Q: The target is a STAS domain-containing protein from Bacteroidota, with this sequence: MEVKTDTKEKFTVIRVKTQELSATLAAELARPLEELLKGNIRNVVLNLEAVNSVQEEAAESLVRLQQKFYESGASFVVCELQQSVEDFLDNKNLLELMNATPTESEAGDIVQMEEIERELLDEEE

The starting minibinder is: NSPAGRKKEMEEIIEKRALQLIAKILKLAKKIYKNPKNYPLLPFLKYRVKTLEKLQKRMKMKPESIKIIKKDIKDIWKLIRKIES

Here is the predicted structure of the unmutated complex.
């Protein structure tokens, strides 16, 4: 019951290996992920490919974590949501709050675009 | 914390996020509009504003926040139309 970490050039991929993303697991992820904001590679891609169920409280924890990353000038992108998980989150009005993409490749693209956006918005006219 | 407390906290996060996002998207729209070198970012701008429209329609927010967001969305689409014209 664990996550697998894969550090890329511009982001860290966290792959959840359990079938359920519980409120407990989501809470346990928060501190290690927040510690990444202190380092050089601050963006996160959360890959939920193996996950077929998510507790509502877990999803809420992810939204809070995403907000912390956003406010710190970093990206937090969720990817590989199974259809059943998407439907559950949509029913709870949480799906729209998540920066989510279908695939991990697309999540990486979003991180890159958000980095470009941050650079552009920091420029003087 | 209680279910009611978590719901209230989530609503506050949603409203804060929406207000932060709309300000950022409007700034991005203006930057793209001013310099054609940034026109390749237009699909990303549209993605951003459509995401915010979905959020705004589904979430509880204070009336004053809704007013700000709706006005800024209108201004963003005006800029998009000018870029595409």

A: Every structure and effect here comes from a computer prediction, with nothing measured in a lab.

Q: What does p.Arg6His do, early in the binder's first helix?

A: Its predicted effect is negative. Arginine lies against target Glu57 and forms a salt bridge with Glu60, whereas histidine only grazes target Glu60 and Arg64. A shorter, mostly uncharged side chain probably suits this acidic patch less well.

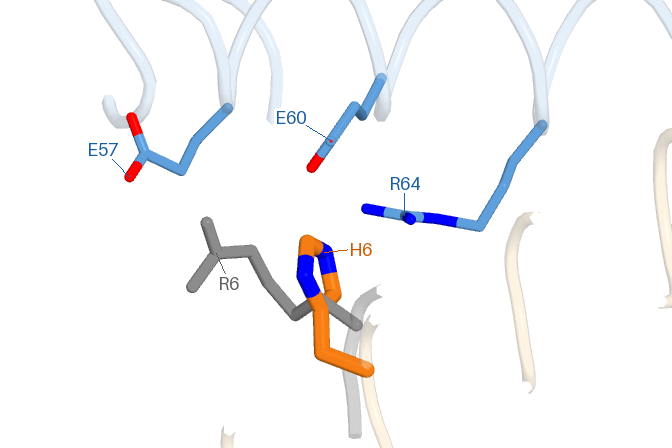
The p.Arg6His site, with the old side chain in gray, the new in orange, and target Glu57, Glu60 and Arg64 in blue. Throughout, dashed lines are the polar contacts of just the one model drawn; the text follows the consensus of the predictions, so the two can differ.

Q: And p.Lys24Ala, further along that helix?

A: The predicted effect is strongly positive, and this mutant becomes the baseline. Lysine presses against target Tyr70, Glu117 and Leu121, pairing its charge with Glu117; alanine just brushes all three. The long side chain may cost more in crowding than its salt bridge repays.

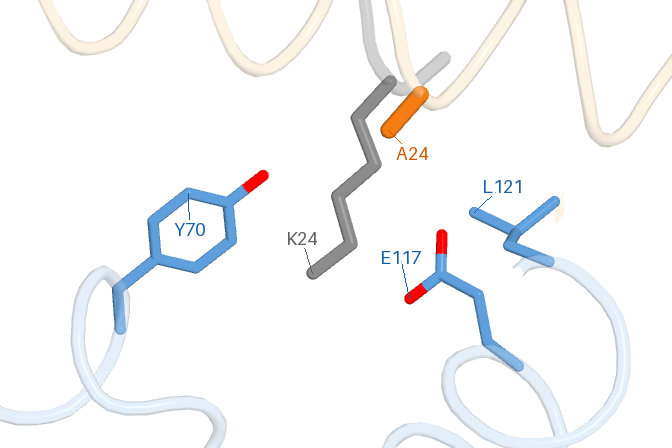
The p.Lys24Ala site beside target Tyr70, Glu117 and Leu121.

Q: What about p.Lys31Met, also in the first helix?

A: It comes out negative. Methionine keeps the contact with target Leu120 but loses lysine's hydrogen bond to the Glu123 backbone, and binder Asn38 leaves target Leu120. Lysine's particular shape and charged tip may fit better here.

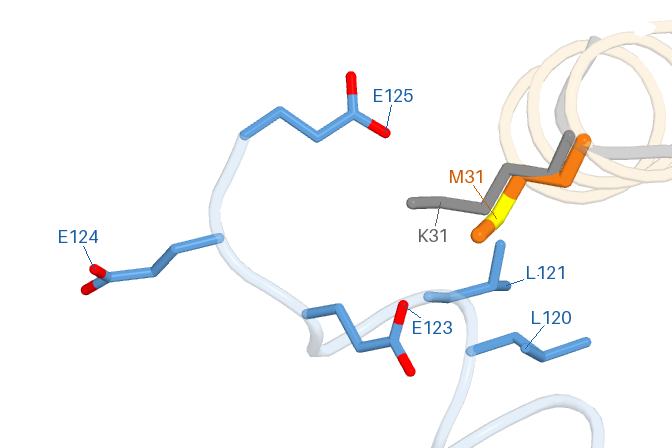
The p.Lys31Met site with target Leu120, Leu121 and Glu123.

Q: How does p.Ile13Arg + p.Gln20Tyr fare on the same helix?

A: The prediction is strongly negative. In the baseline, binder Ile13 rests on target Arg64 and Gln67, while binder Gln20 hydrogen-bonds to target Gln67 and Glu71 and touches Tyr70. The mutant cannot be placed reliably on the target, so its contacts are unknown, and neither mutation can be blamed alone.

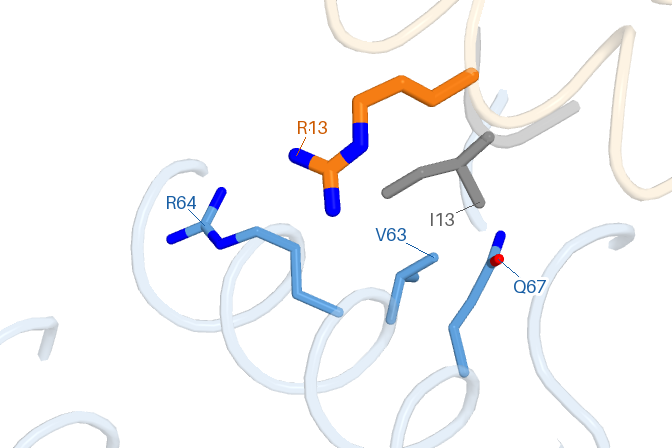
The p.Ile13Arg site near target Val63, Arg64 and Gln67.

Q: What happens with p.Lys31Arg?

A: The predicted effect is negative. Arginine retains lysine's contacts with target Leu120 and Glu123, adding a hydrogen bond to the Leu120 backbone and a salt bridge to Glu125. These contacts do not explain the result.

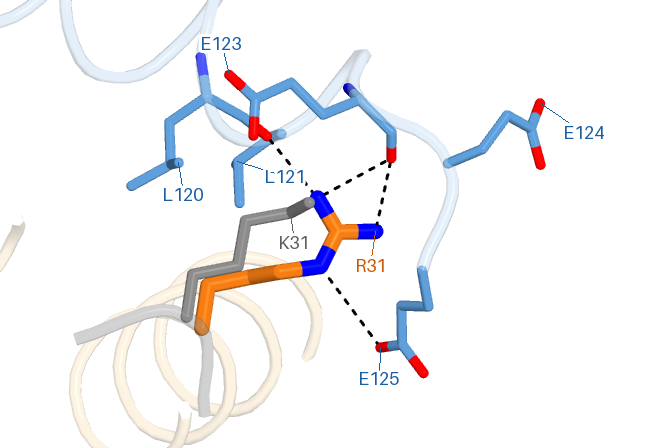
The p.Lys31Arg site with target Leu120, Glu123 and Glu125.

Q: And p.Thr51Lys, in the second helix?

A: That has a positive predicted effect and joins the baseline. Threonine makes no lasting contact, while lysine just reaches target Met98, Asn99 and Ala100. Reaching this loop may help, though the contact is light and others disappear, including binder Arg6's salt bridge with target Glu57.

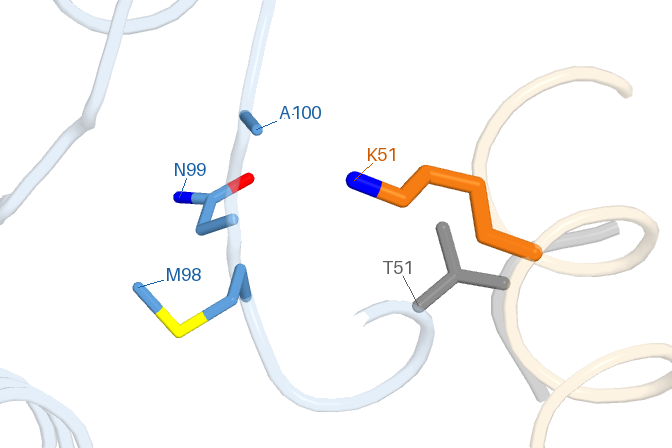
The p.Thr51Lys site beside target Met98, Asn99 and Ala100.

Q: What does p.Phe44Met do in that helix?

A: Its effect is predicted to be negative. Phenylalanine covers target Met113, Glu114 and Glu117, but methionine misses Glu114. Among other shifts, binder Leu55 loses target Glu96 and Leu97. A broad, rigid ring may sit better on this target helix than a flexible chain.

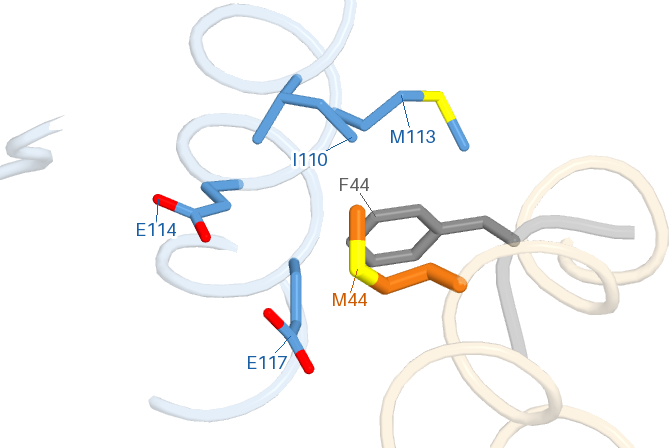
The p.Phe44Met site with target Met113, Glu114 and Glu117.

Q: How about p.Leu21Asp + p.Phe44Trp, one in each helix?

A: The prediction is positive, and both enter the baseline. Leucine leans on target Tyr70, which aspartate only skims. Tryptophan keeps phenylalanine's contacts with target Met113 and Glu114, extends to Ile110 and hydrogen-bonds to Glu117. Its larger ring and NH donor plausibly help, but neither mutation's contribution is isolated.

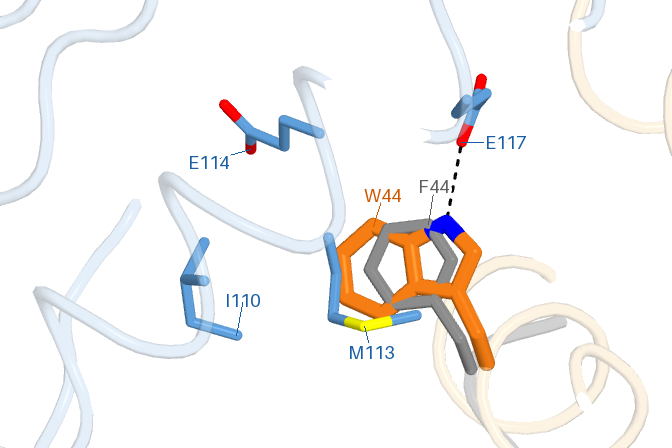
The p.Phe44Trp site with target Ile110, Met113, Glu114 and Glu117.

Q: And p.Ile13Met + p.Leu28Glu, in the first helix?

A: Together they have a large negative predicted effect. Methionine adds target Val63 to isoleucine's contacts with Arg64 and Gln67. Glutamate, like leucine, lies against target Glu117, but brings a like charge close. Binder Glu9 also loses its salt bridge to target Arg64, and binder Gln20 its hydrogen bond to target Glu71. Repulsion is a plausible cause, though either mutation could contribute.

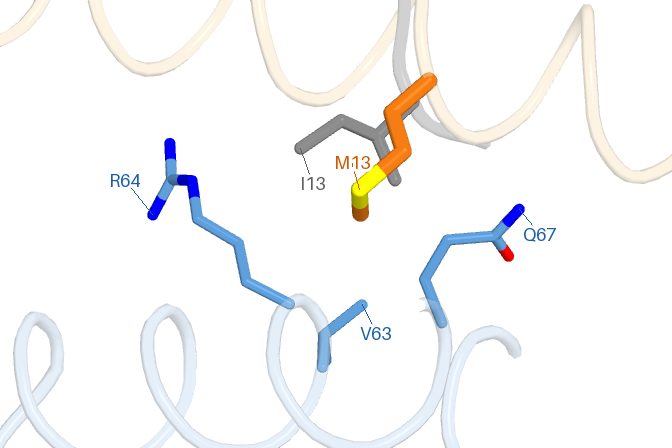
The p.Ile13Met site near target Val63, Arg64 and Gln67.

Q: What comes of p.Arg58Glu, at the end of the second helix?

A: The predicted effect is neutral, so the baseline stands. Arginine's salt bridge to target Asp90 and hydrogen bond to Asn93 vanish, and glutamate stays against Glu96 despite their like charges. The contacts leave this tolerance unexplained.

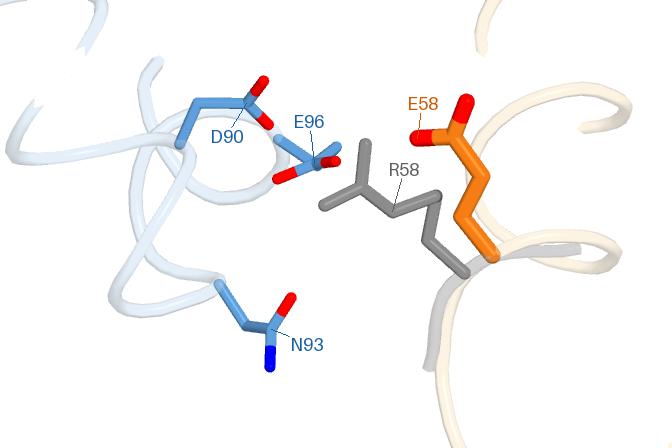
The p.Arg58Glu site with target Asp90, Asn93 and Glu96.

Q: And p.Tyr47Glu, earlier in that helix?

A: It is neutral in the prediction and is not kept. Tyrosine rests on target Ile110, while glutamate hardly reaches it, suggesting that this contact contributes little.

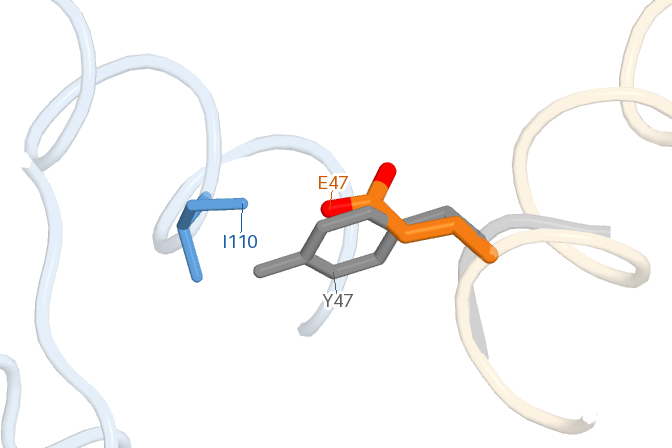
The p.Tyr47Glu site beside target Ile110.

Q: What about p.Met59Gly, in the loop after the second helix?

A: The prediction is essentially unchanged, and methionine stays. Glycine gives up the contact with target Leu97, while binder Arg58 gains a hydrogen bond to the target's Asp90 backbone. The loop side chain appears dispensable.

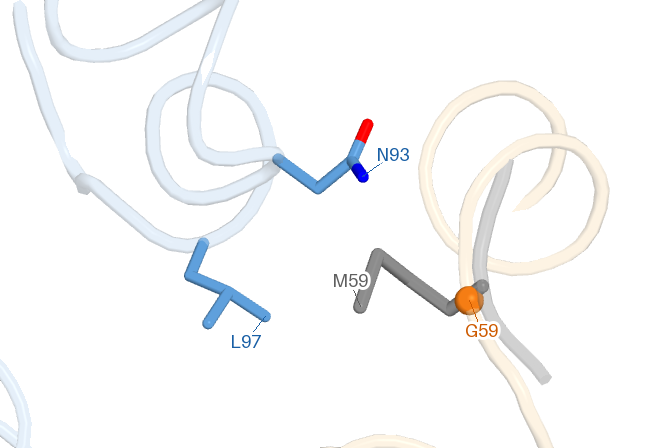
The p.Met59Gly site near target Asn93 and Leu97.

Q: How does p.Arg17Met fare in the first helix?

A: It comes out neutral and is set aside. Arginine lies along target Gln67 and Tyr70; methionine keeps only Gln67. A positive charge seems unnecessary here.

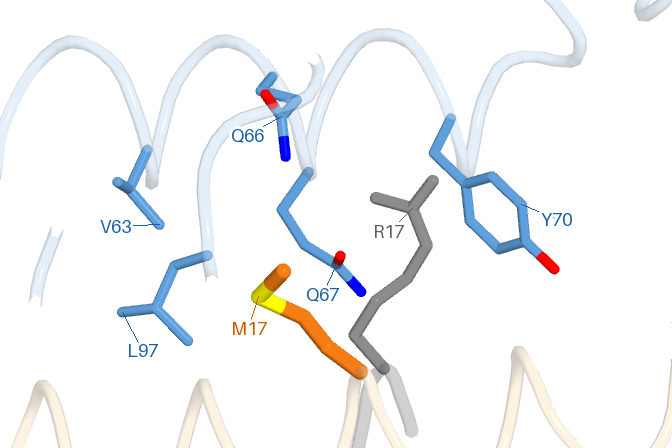
The p.Arg17Met site with target Gln67 and Tyr70.

Q: And p.Lys27Arg, on the same helix?

A: No appreciable effect is predicted, so lysine remains. Both side chains touch target Leu121 and hydrogen-bond to its backbone, apparently doing the same job.

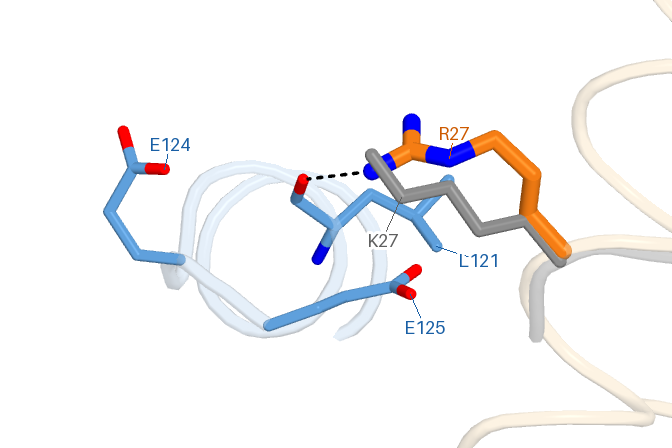
The p.Lys27Arg site beside target Leu121, Glu124 and Glu125.

Q: What about the combination p.Ala23Lys + p.Lys27Arg?

A: The predicted effect is neutral, and neither is kept. Binder position 23, in the first helix, has no persistent target contact as alanine or lysine, and arginine again preserves the interactions with target Leu121.

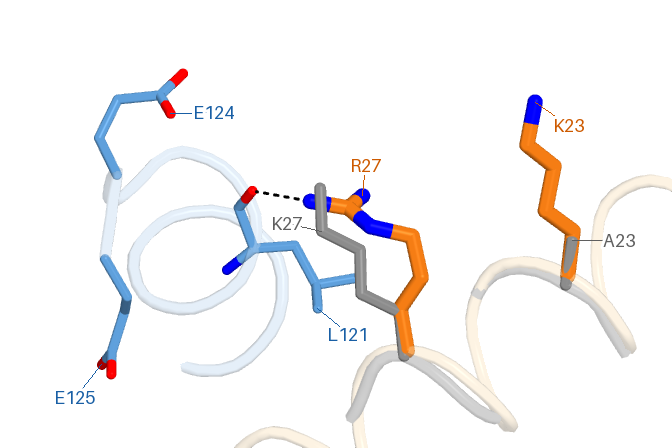
The p.Ala23Lys + p.Lys27Arg sites with target Leu121, Glu124 and Glu125.

Q: What does p.Asp21Asn + p.Lys31Tyr do?

A: The pair has a negative predicted effect. Asparagine turns a glancing contact with target Tyr70 into a hydrogen bond. Tyrosine touches target Leu120 and Glu124, but lacks lysine's Leu121 contact and hydrogen bond to the Leu120 backbone. Binder Arg17 also changes partners, and binder Asn38 leaves target Leu120. The earlier mutants cast suspicion on replacing binder Lys31, though this pair cannot settle it.

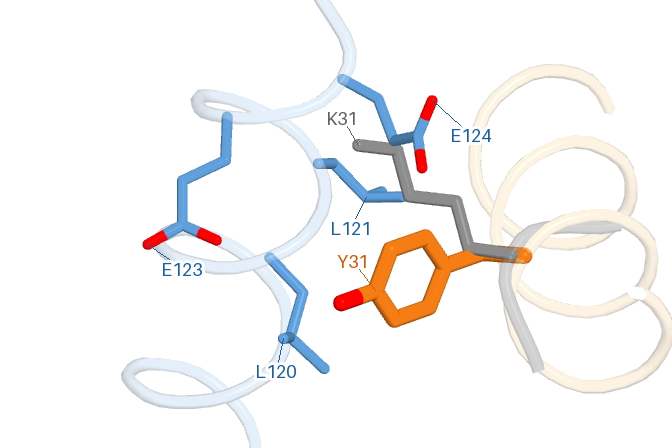
The p.Lys31Tyr site with target Leu120, Leu121 and Glu124.

Q: And p.Met59Leu?

A: The prediction is neutral, leaving the baseline in place. Leucine meets target Leu97 more lightly than methionine, and binder Arg58 loses its hydrogen bond to target Asn93. As with glycine, little seems to depend on this side chain.

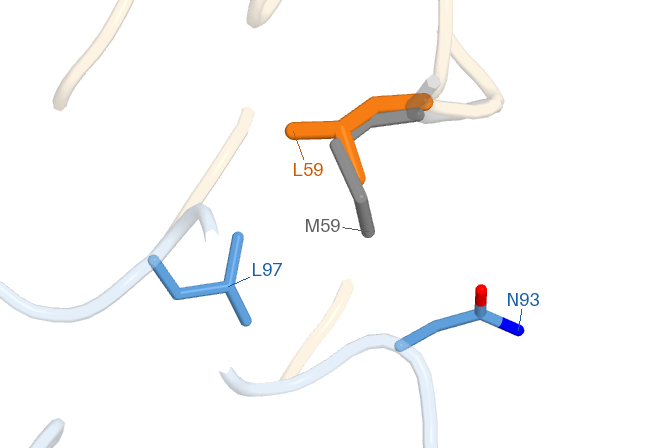
The p.Met59Leu site near target Asn93 and Leu97.

Q: What happens with p.Lys16Arg, in the first helix?

A: Its predicted effect is neutral, and it is not carried forward. Either residue forms a salt bridge with target Glu71, which probably makes them interchangeable.

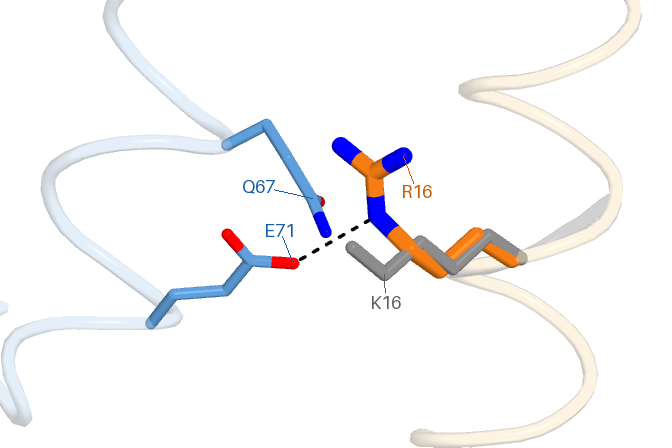
The p.Lys16Arg site beside target Gln67 and Glu71.

Q: Which design ranks highest overall?

A: The one carrying p.Leu21Asp + p.Lys24Ala + p.Phe44Trp + p.Thr51Lys ranks far above the start, with a confidently predicted interface. Its sequence is: NSPAGRKKEMEEIIEKRALQDIAAILKLAKKIYKNPKNYPLLPWLKYRVKKLEKLQKRMKMKPESIKIIKKDIKDIWKLIRKIES

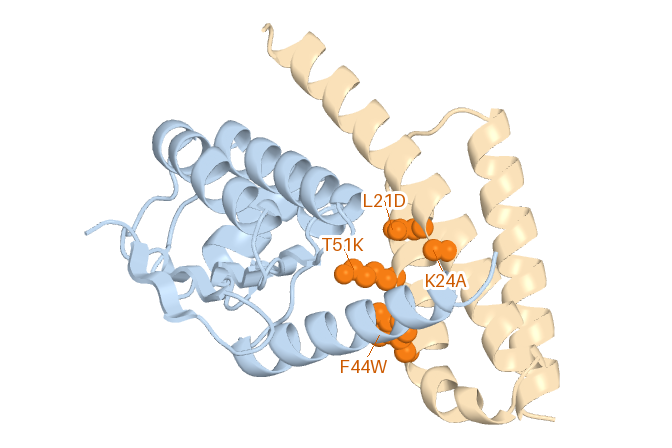
The whole final complex, with the target in pale blue, the binder in pale orange and side chains that differ from the start as orange spheres.

Q: What does this target want from a binder?

A: The predictions favor two helices combining nonpolar contacts with well-placed polar groups. On the first, binder Met10, Ile13 and Ile14 cover the target's Val63, Arg64, Gln67 and Leu97 patch, while binder Gln20 hydrogen-bonds to target Gln67 and Glu71. The preferred choices are arginine at binder position 6 for target Glu57 and Glu60, a small residue at binder position 24, and lysine specifically at 31, by target Leu120. Either lysine or arginine serves at binder positions 16 and 27.

On the second helix, the predictions favor an aromatic ring at position 44, with tryptophan against target Ile110, Met113, Glu114 and Glu117 ranking best in the company of binder Asp21. They also favor binder Lys51, which hydrogen-bonds to target Asn99 in the final model. Binder positions 17, 47, 58 and 59 tolerate the replacements examined.

They disfavor histidine at binder position 6, methionine or arginine at 31, methionine at 44, and Asn21 paired with Tyr31. Most disfavored are a lysine at 24 and the binder pairs Arg13 with Tyr20 and Met13 with Glu28, the latter setting an acid beside target Glu117. An extra salt bridge alone is no assurance of better predicted binding.